User: My target is the catalytic subunit of molybdopterin synthase from Chloroflexota: MVEPFVITTEPLDPAPLVAAVQTPNDGAVVTFSGVVRNHFGGRPTAFLVYEAYTEMAVPVLRQIADEARVRWPIGRVCVHHRVGRLEIGETAVLVVVAAPHRDAAFAAAAYIMDRIKEIAPIWKQEHWADGEAEWRE

The starting design is a 69-residue minibinder: SIADRARVLLLHMDGDTLKVFYELDGTYYAVRYEAPEEERARLRELAERSRAGTISQEELRAVLREVLQ

Folding the sequences together gives this model.
């Protein structure tokens, strides 16, 4: 059984999450992947280090999914966020939403990602190509 | 007040912005505070102590009260 809300050091795989949210009542599954880019603000990135305050992060992810369920007619939701060192091209976050119809699934996925950025205690340390590092959101 | 009833979980400085993470009545919140220049050093020290676990809930609530004003 796939846990719906997870903070993990392991690489993220969308396939088990997509399978876990699907039911015969749902005609849409939306998957959003947040992926490490090779730059930020015009400055080249070497890699990112994600951290989370885990005691709060998992309950917050569940709370955000519950907010989305109140707002849209959606089914199951999974959110997995990776922490630790991530290389360029690796997935930092997966948001997977099933729904009867695509419009609610898209809207809910976007809302969930926005709310994660607003209230989840998850942040990253930018390690620049020149060898310097700084914390950012 | 909200600050008197909240459980403050963490202070985090992101550049010049302080984020205060708290729980109230089973609901989790975060509030952002753009720190004036004269407050930044103090707030960074408090955020470091929060991360280190060397700050009291009374000190944390004082920060939340300041931010929510």
């Amino acid at each position: 059984m796939v846990e719906p809300f997870v903070i993990t050091t392991e690489p993220l795989d969308p396939a088990p999450l997509v399978a876990a949210v699907q039911t015969p009542n749902d005609g849409a599954v939306v998957t959003f992947s947040g992926v490490v880019r090779n730059h930020f603000g015009g400055r080249p990135t070497a890699f990112l280090v994600y951290e989370a305050y885990t005691e709060m992060a998992v309950p917050v992810l569940r709370q955000i999914a519950d907010e989305a369920r109140v707002r849209w007619p959606i089914g199951r939701v999974c959110v997995h966020h990776r922490v630790g060192r991530l290389e360029i091209g690796e997935t930092a976050v997966l948001v997977v939403v099933a729904a009867p119809h695509r419009d609610a699934a898209f809207a809910a996925a976007a809302y969930i990602m926005d709310r994660i950025k607003e209230i989840a205690p998850i942040w990253k340390q930018e390690h620049w190509a020149d060898g310097e590092a700084e914390w950012r959101e | 007040s909200i600050a008197d009833r909240a459980r403050v979980l963490l202070l985090h400085m992101d550049g010049d912005t302080l984020k205060v993470f708290y729980e109230l009545d089973g609901t989790y919140y975060a509030v952002r505070y753009e720190a004036p220049e004269e407050e930044r050093a103090r707030l960074r020290e408090l955020a470091e102590r929060s991360r280190a676990g060397t700050i009291s809930q009374e000190e944390l609530r004082a920060v939340l009260r300041e931010v929510l004003q």

How does it sit?

Advisor: Mostly through three strands. All structures and binding outcomes here are predicted, not measured.

On the binder's first strand, Leu9 rests on target Tyr53 and Met56, Leu10 and His12 meet target Trp123, and Asp14 lies against target Arg136 and Glu137, hydrogen bonding to the latter's backbone. On the second, Lys19 pairs with target Glu137, and Phe21 touches target Met56, Pro121 and Trp123.

On the third, Tyr28 covers Met56, Pro59 and Val60 of a target helix, its backbone bonding to target Gln63. Ala30 touches target Ile119, and Arg32 bonds to the backbone of target Lys117. From a binder helix, Arg51 forms a salt bridge with target Glu51.

User: Take that salt bridge. Weaker or stronger: the binder with arginine 51 to glutamine?

Advisor: Neither, by prediction, so the start remains the parent, the best design so far. Gln51 loses the bridge and only grazes target Trp123, suggesting the charge pair adds little.

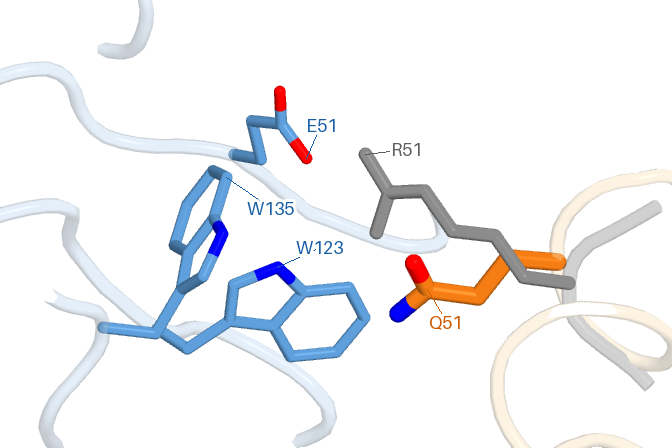
Arginine 51 to glutamine, old side chain gray and new orange, with target Glu51, Trp123 and Trp135 in blue. Here and below, any dashes link polar atoms that lie close in one sampled model; only those that persist from model to model count as bonds in the text.

User: Binder Arg32 bonds to target Lys117. How does arginine 32 to asparagine stack up against the parent?

Advisor: Roughly level in predicted binding. The shorter Asn32 finds no lasting partner, and binder Asp14 stops resting on target Glu137. Neither lost contact seems essential.

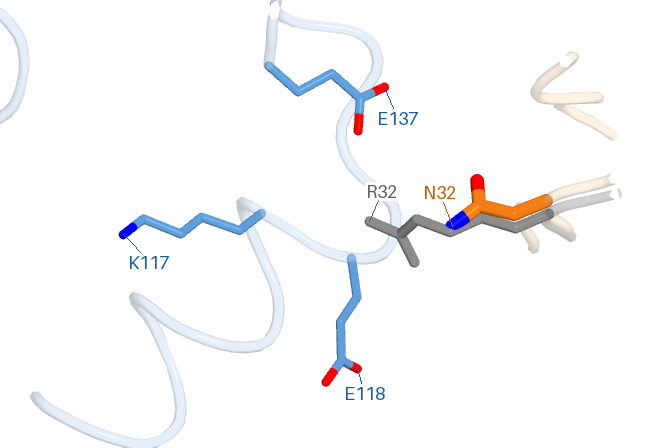
Arginine 32 to asparagine, with target Lys117, Glu118 and Glu137.

User: Binder Asp14 meets target Arg136 and Glu137, and Ala30 meets target Ile119. Does aspartate 14 to leucine with alanine 30 to isoleucine improve binding?

Advisor: No, it is predicted to bind worse. Leu14 adds target Trp135 but gives up the backbone bond, while Ile30 stays on target Ile119. New hydrogen bonds to target Tyr53, Trp123 and Glu118 don't compensate. Crowding at position 30 is possible, but the trial doesn't separate the swaps.

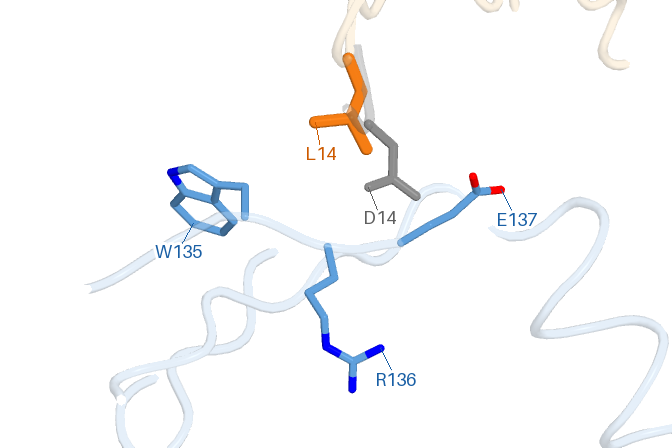
Aspartate 14 to leucine, with target Trp135, Arg136 and Glu137.

User: Back at the bridge to target Glu51, does arginine 51 to asparagine make the binder stickier?

Advisor: No, about equally sticky as modelled. Asn51 holds no steady contact, so again the bridge looks dispensable.

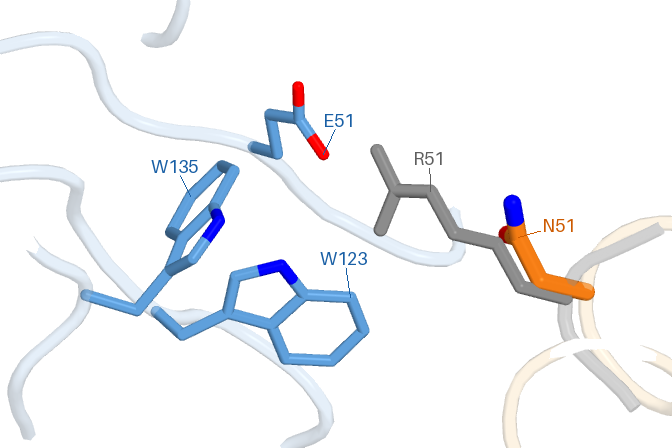
Arginine 51 to asparagine, with target Glu51, Trp123 and Trp135.

User: Binder Phe21 touches target Met56, Pro121 and Trp123. Suppose we swap phenylalanine 21 to aspartate. Is it a poorer binder?

Advisor: Yes, a far poorer one by prediction. Asp21 keeps only target Met56, though other binder residues gain contacts with target Glu118, Ala120 and Glu137. Replacing a ring with a charge in this greasy patch probably sacrifices packing and makes water harder to shed.

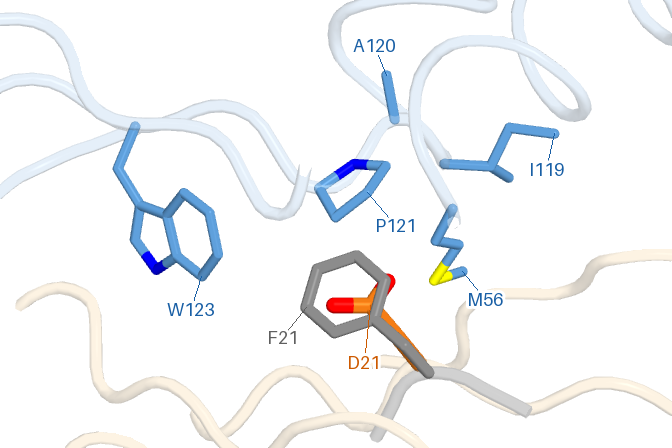
Phenylalanine 21 to aspartate, with target Met56, Ile119, Ala120, Pro121 and Trp123.

User: Binder His12 leans on target Trp123. Say what histidine 12 to tryptophan does to the interaction.

Advisor: Nothing notable; the computed interaction holds. Trp12 reaches both target Trp123 and Trp135, while binder Arg51 loses its salt bridge. The added aromatic surface brings no evident net gain.

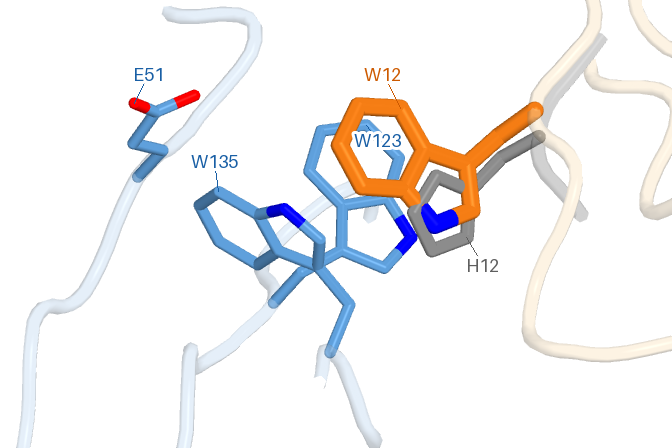
Histidine 12 to tryptophan, with target Glu51, Trp123 and Trp135.

User: Return to the ring against target Met56, Pro121 and Trp123. Weaker or stronger: phenylalanine 21 to serine?

Advisor: Weaker, by prediction. Ser21 touches only target Met56, although binder Lys19 and Arg32 pick up contacts along target Glu118 to Ala120. Serine is uncharged, so losing the ring appears costly in itself.

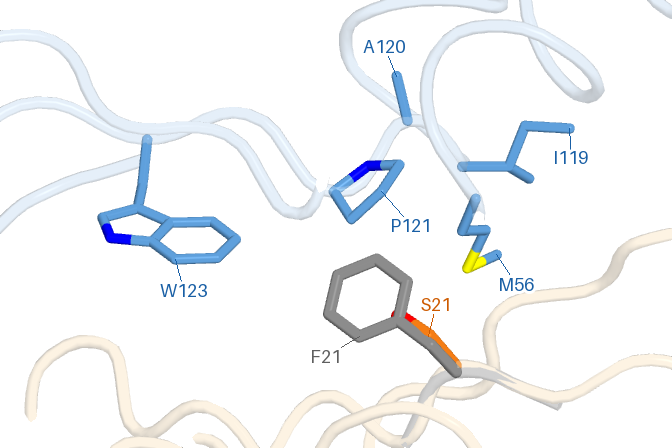
Phenylalanine 21 to serine, with target Met56, Ile119, Ala120, Pro121 and Trp123.

User: Binder His12 meets target Trp123, and Tyr28 covers the target helix around Pro59. How does histidine 12 to tyrosine with tyrosine 28 to arginine compare with the parent?

Advisor: Far behind in predicted binding. No reliable pose emerges, so contacts can't explain it. Since position 12 tolerates tryptophan, I suspect the charge placed against a nonpolar helix face, but neither swap is isolated.

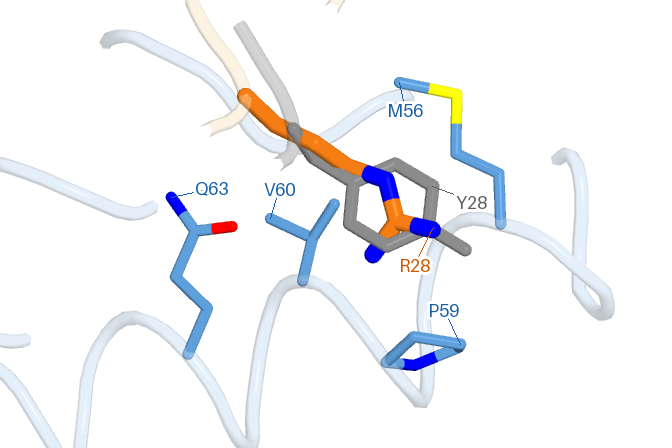
Tyrosine 28 to arginine, with target Met56, Pro59, Val60 and Gln63.

User: Does aspartate 14 to leucine, by target Arg136 and Glu137, with alanine 30 to tyrosine, by target Ile119, improve binding?

Advisor: No, predicted binding is far worse. Leu14 keeps both neighbours without the hydrogen bond, and Tyr30 presses on target Glu118 and Ile119. Only position 30 differs from the earlier Leu14 pair, so tyrosine seems to fit worse than isoleucine, probably through bulk.

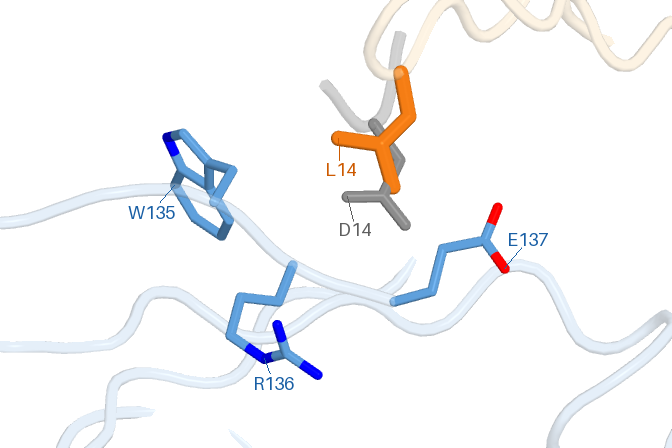
Aspartate 14 to leucine, with target Trp135, Arg136 and Glu137.

User: Binder Tyr28 covers target Met56, Pro59 and Val60, and Ala30 faces target Ile119. Does tyrosine 28 to leucine with alanine 30 to isoleucine make it stickier?

Advisor: No, much less sticky as modelled, with no trustworthy placement to inspect. Losing the broad ring and crowding position 30 could both contribute.

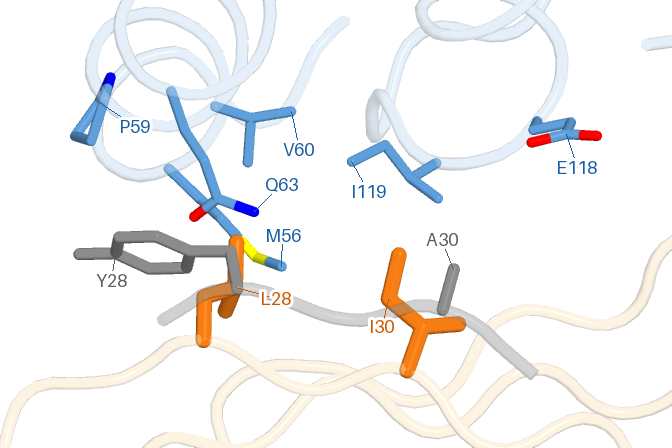
Tyrosine 28 to leucine and alanine 30 to isoleucine, with target Met56, Pro59, Val60 and Ile119.

User: Suppose arginine 51 to phenylalanine replaces the partner of target Glu51. Is it a poorer binder?

Advisor: No, it is predicted to be about as good. Phe51 settles on nothing in the target. With amides and a ring all tolerated, this position looks peripheral.

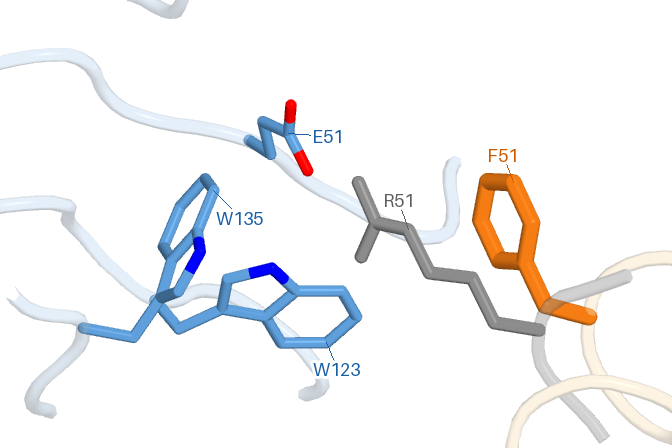
Arginine 51 to phenylalanine, with target Glu51, Trp123 and Trp135.

User: Binder Leu10 touches target Trp123, and Arg32 bonds to target Lys117. Say what leucine 10 to valine with arginine 32 to lysine does.

Advisor: It tightens the predicted interaction, and both swaps carry forward as the new parent. Val10 touches target Tyr53 as well as Trp123, Lys32 trades the backbone bond for a salt bridge with target Glu137, and binder His12 gains target Trp135. Valine's preference for strands and the new charge pair may each help, but the credit can't be divided.

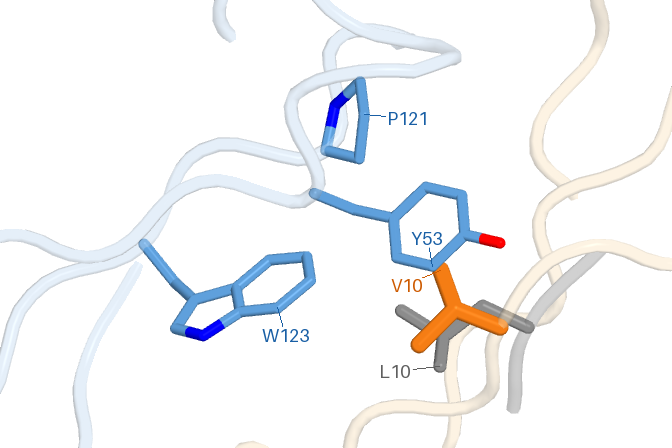
Leucine 10 to valine, with target Tyr53, Pro121 and Trp123.

User: Binder Leu9 rests on target Tyr53 and Met56. Weaker or stronger: leucine 9 to histidine?

Advisor: Stronger by prediction, so it joins the parent. His9 keeps both contacts, adds target Glu55 and bonds through its backbone to target Tyr53. A polar ring plausibly suits this border between greasy and acidic surface.

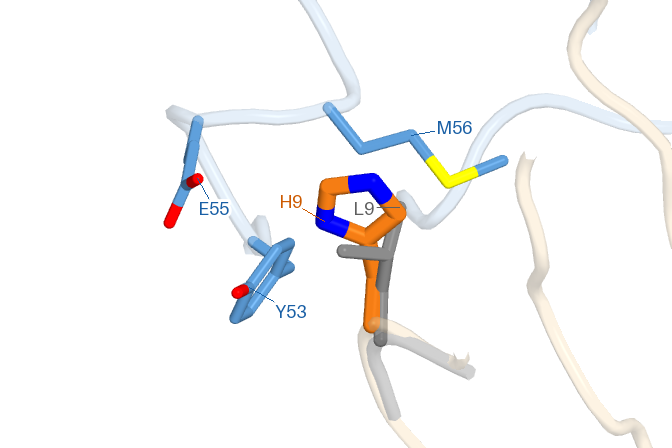
Leucine 9 to histidine, with target Tyr53, Glu55 and Met56.

User: How does arginine 7 to glutamate stack up against this parent?

Advisor: Arg7, on the binder's first strand, forms a salt bridge with target Glu55 in the parent. The variant is roughly level in predicted binding and isn't kept. Glu7 has no stable contact, so the bridge is probably exposed to water and worth little.

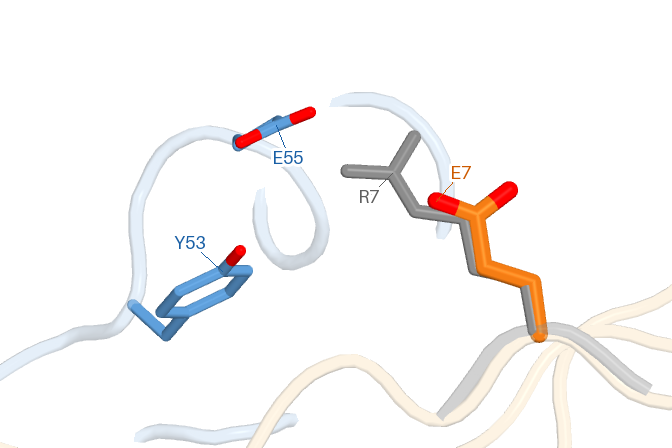
Arginine 7 to glutamate, with target Tyr53 and Glu55.

User: Does aspartate 14 to glutamate with phenylalanine 21 to asparagine improve binding?

Advisor: In the parent, Asp14 meets target Arg136 and the Glu137 backbone, while Phe21 spans target Met56, Ile119, Ala120, Pro121 and Trp123. The variant is predicted to bind worse. Glu14 shifts to target Trp123, and Asn21 retains target Met56 and Pro121 while bonding to the Ile119 backbone. Binder Gly15 and Lys19 also gain hydrogen bonds. The missing ring is the likeliest cause, given the single swaps there, though Glu14 may contribute.

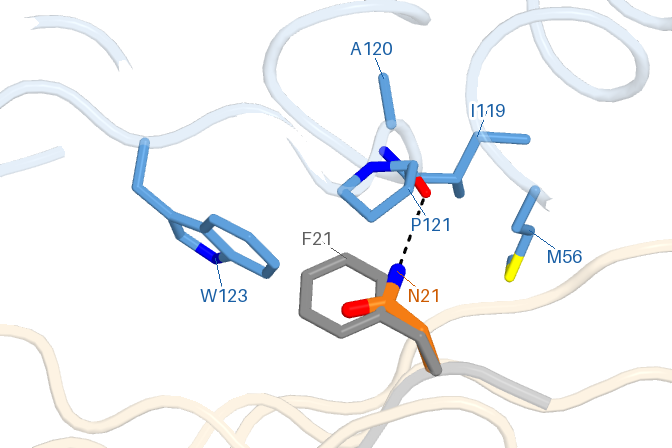
Phenylalanine 21 to asparagine, with target Met56, Ile119, Ala120, Pro121 and Trp123.

User: Binder Arg7 pairs with target Glu55, and Ala30 touches target Ile119. Does arginine 7 to glutamine with alanine 30 to leucine make it stickier?

Advisor: No, far less sticky as computed. Gln7 loses the bridge and Leu30 stays on target Ile119, while binder Val10 leaves target Trp123 and binder Asp14 loses its hold on target Arg136 and Glu137. Since position 7 tolerates charge reversal, leucine may be wedging the surfaces apart.

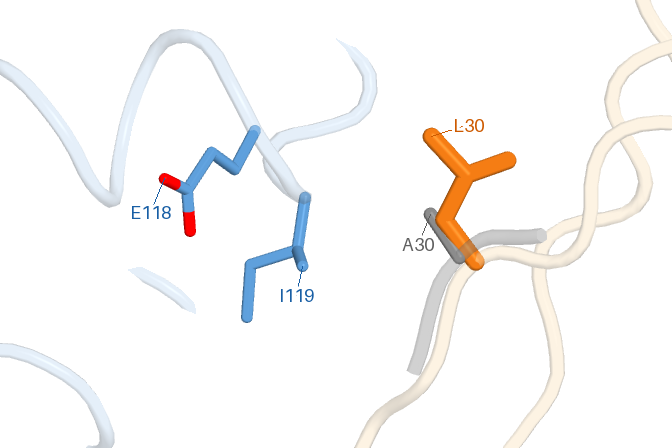
Alanine 30 to leucine, with target Glu118 and Ile119.

User: Binder Asp14 touches target Arg136 and bonds to the Glu137 backbone. Suppose we swap aspartate 14 to alanine. Is it a poorer binder?

Advisor: No, a better one by prediction, and it becomes the parent. Ala14 nestles against both residues, and binder His12 gains a bond to the backbone of target Arg136. Removing a negative charge beside target Glu137 probably eases repulsion. Leucine removes it too, but appears only alongside position 30 swaps, which could mask any benefit.

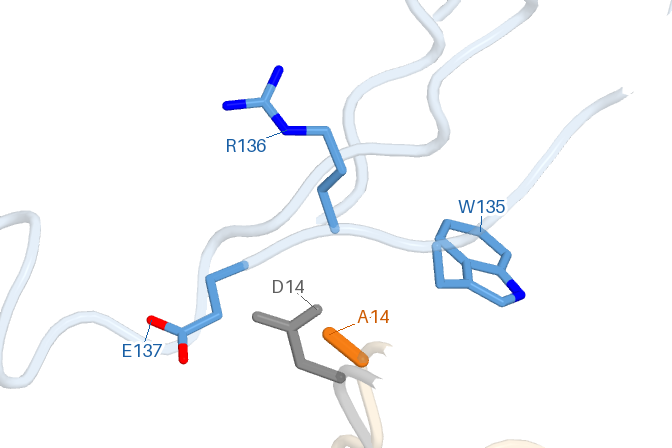
Aspartate 14 to alanine, with target Trp135, Arg136 and Glu137.

User: Say what alanine 30 to methionine, facing target Ile119, does on its own.

Advisor: It loosens the modelled interaction. Met30 still touches target Ile119, but binder His9 loses its bond to target Tyr53, and binder His12 and Ala14 lose their contacts with target Arg136. Even a flexible side chain seems too large here, disturbing the first strand's fit.

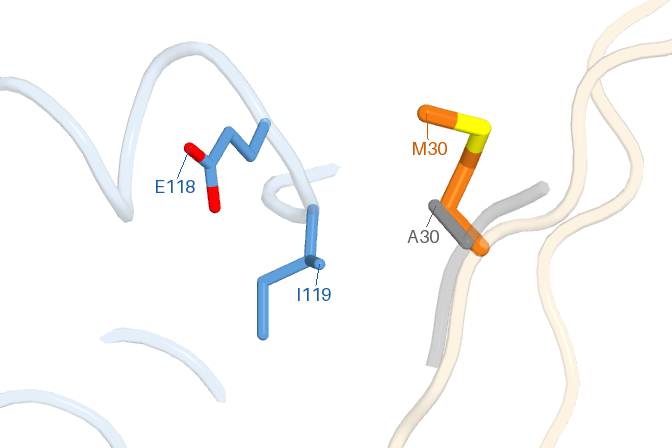
Alanine 30 to methionine, with target Glu118 and Ile119.

User: Weaker or stronger: tyrosine 29 to leucine?

Advisor: Tyr29, on the binder's third strand, only brushes target Met56 and Ile119. Predicted binding is neither weaker nor stronger, so the parent stays. Leu29 skims target Met56, and binder His9 loses its bond to target Tyr53. Position 29 probably contributes little directly.

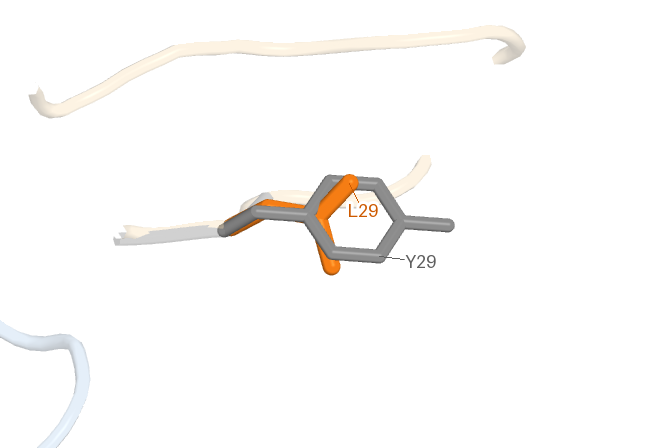
Tyrosine 29 to leucine, with no target residue near enough to draw.

User: Which design ranks highest overall?

Advisor: The one carrying leucine 9 to histidine, leucine 10 to valine, aspartate 14 to alanine and arginine 32 to lysine. Its predicted binding is far better than the start's, with a confidently modelled interface.

Its sequence is: SIADRARVHVLHMAGDTLKVFYELDGTYYAVKYEAPEEERARLRELAERSRAGTISQEELRAVLREVLQ

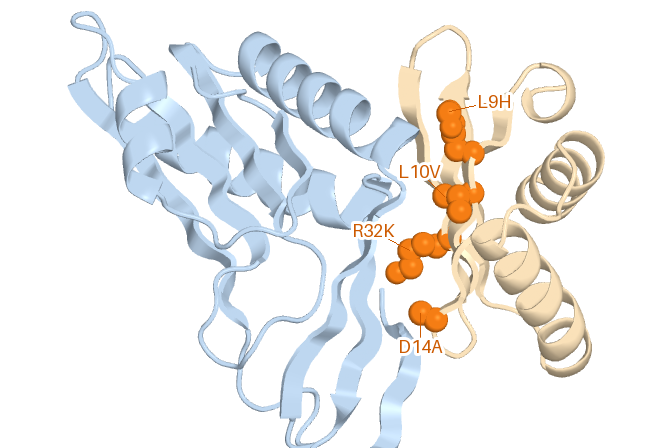
The final complex, target pale blue and binder pale orange, with side chains that differ from the start as orange spheres.

User: What does this target want from a binder?

Advisor: The predictions favor strands lying close against its nonpolar surface. At binder position 21 they favor phenylalanine, spanning target Met56 and the patch from Ile119 to Trp123. Position 30 does best as a small alanine against target Ile119. Tyrosine at 28, over target Met56, Pro59 and Val60, also looks worth keeping, though that evidence comes only from paired swaps.

Around that core, they favor a polar ring at 9 by target Tyr53, a ring at 12 by target Trp123 and Trp135, and a small neutral residue at 14. Valine at 10 and lysine at 32, which reaches target Glu137, are favored as a pair. Binder positions 7, 29 and 51 tolerate the swaps tried, even where a salt bridge is lost. The predictions argue against small polar or charged residues at 21, bulk at 30, and an acid at 14 beside target Glu137.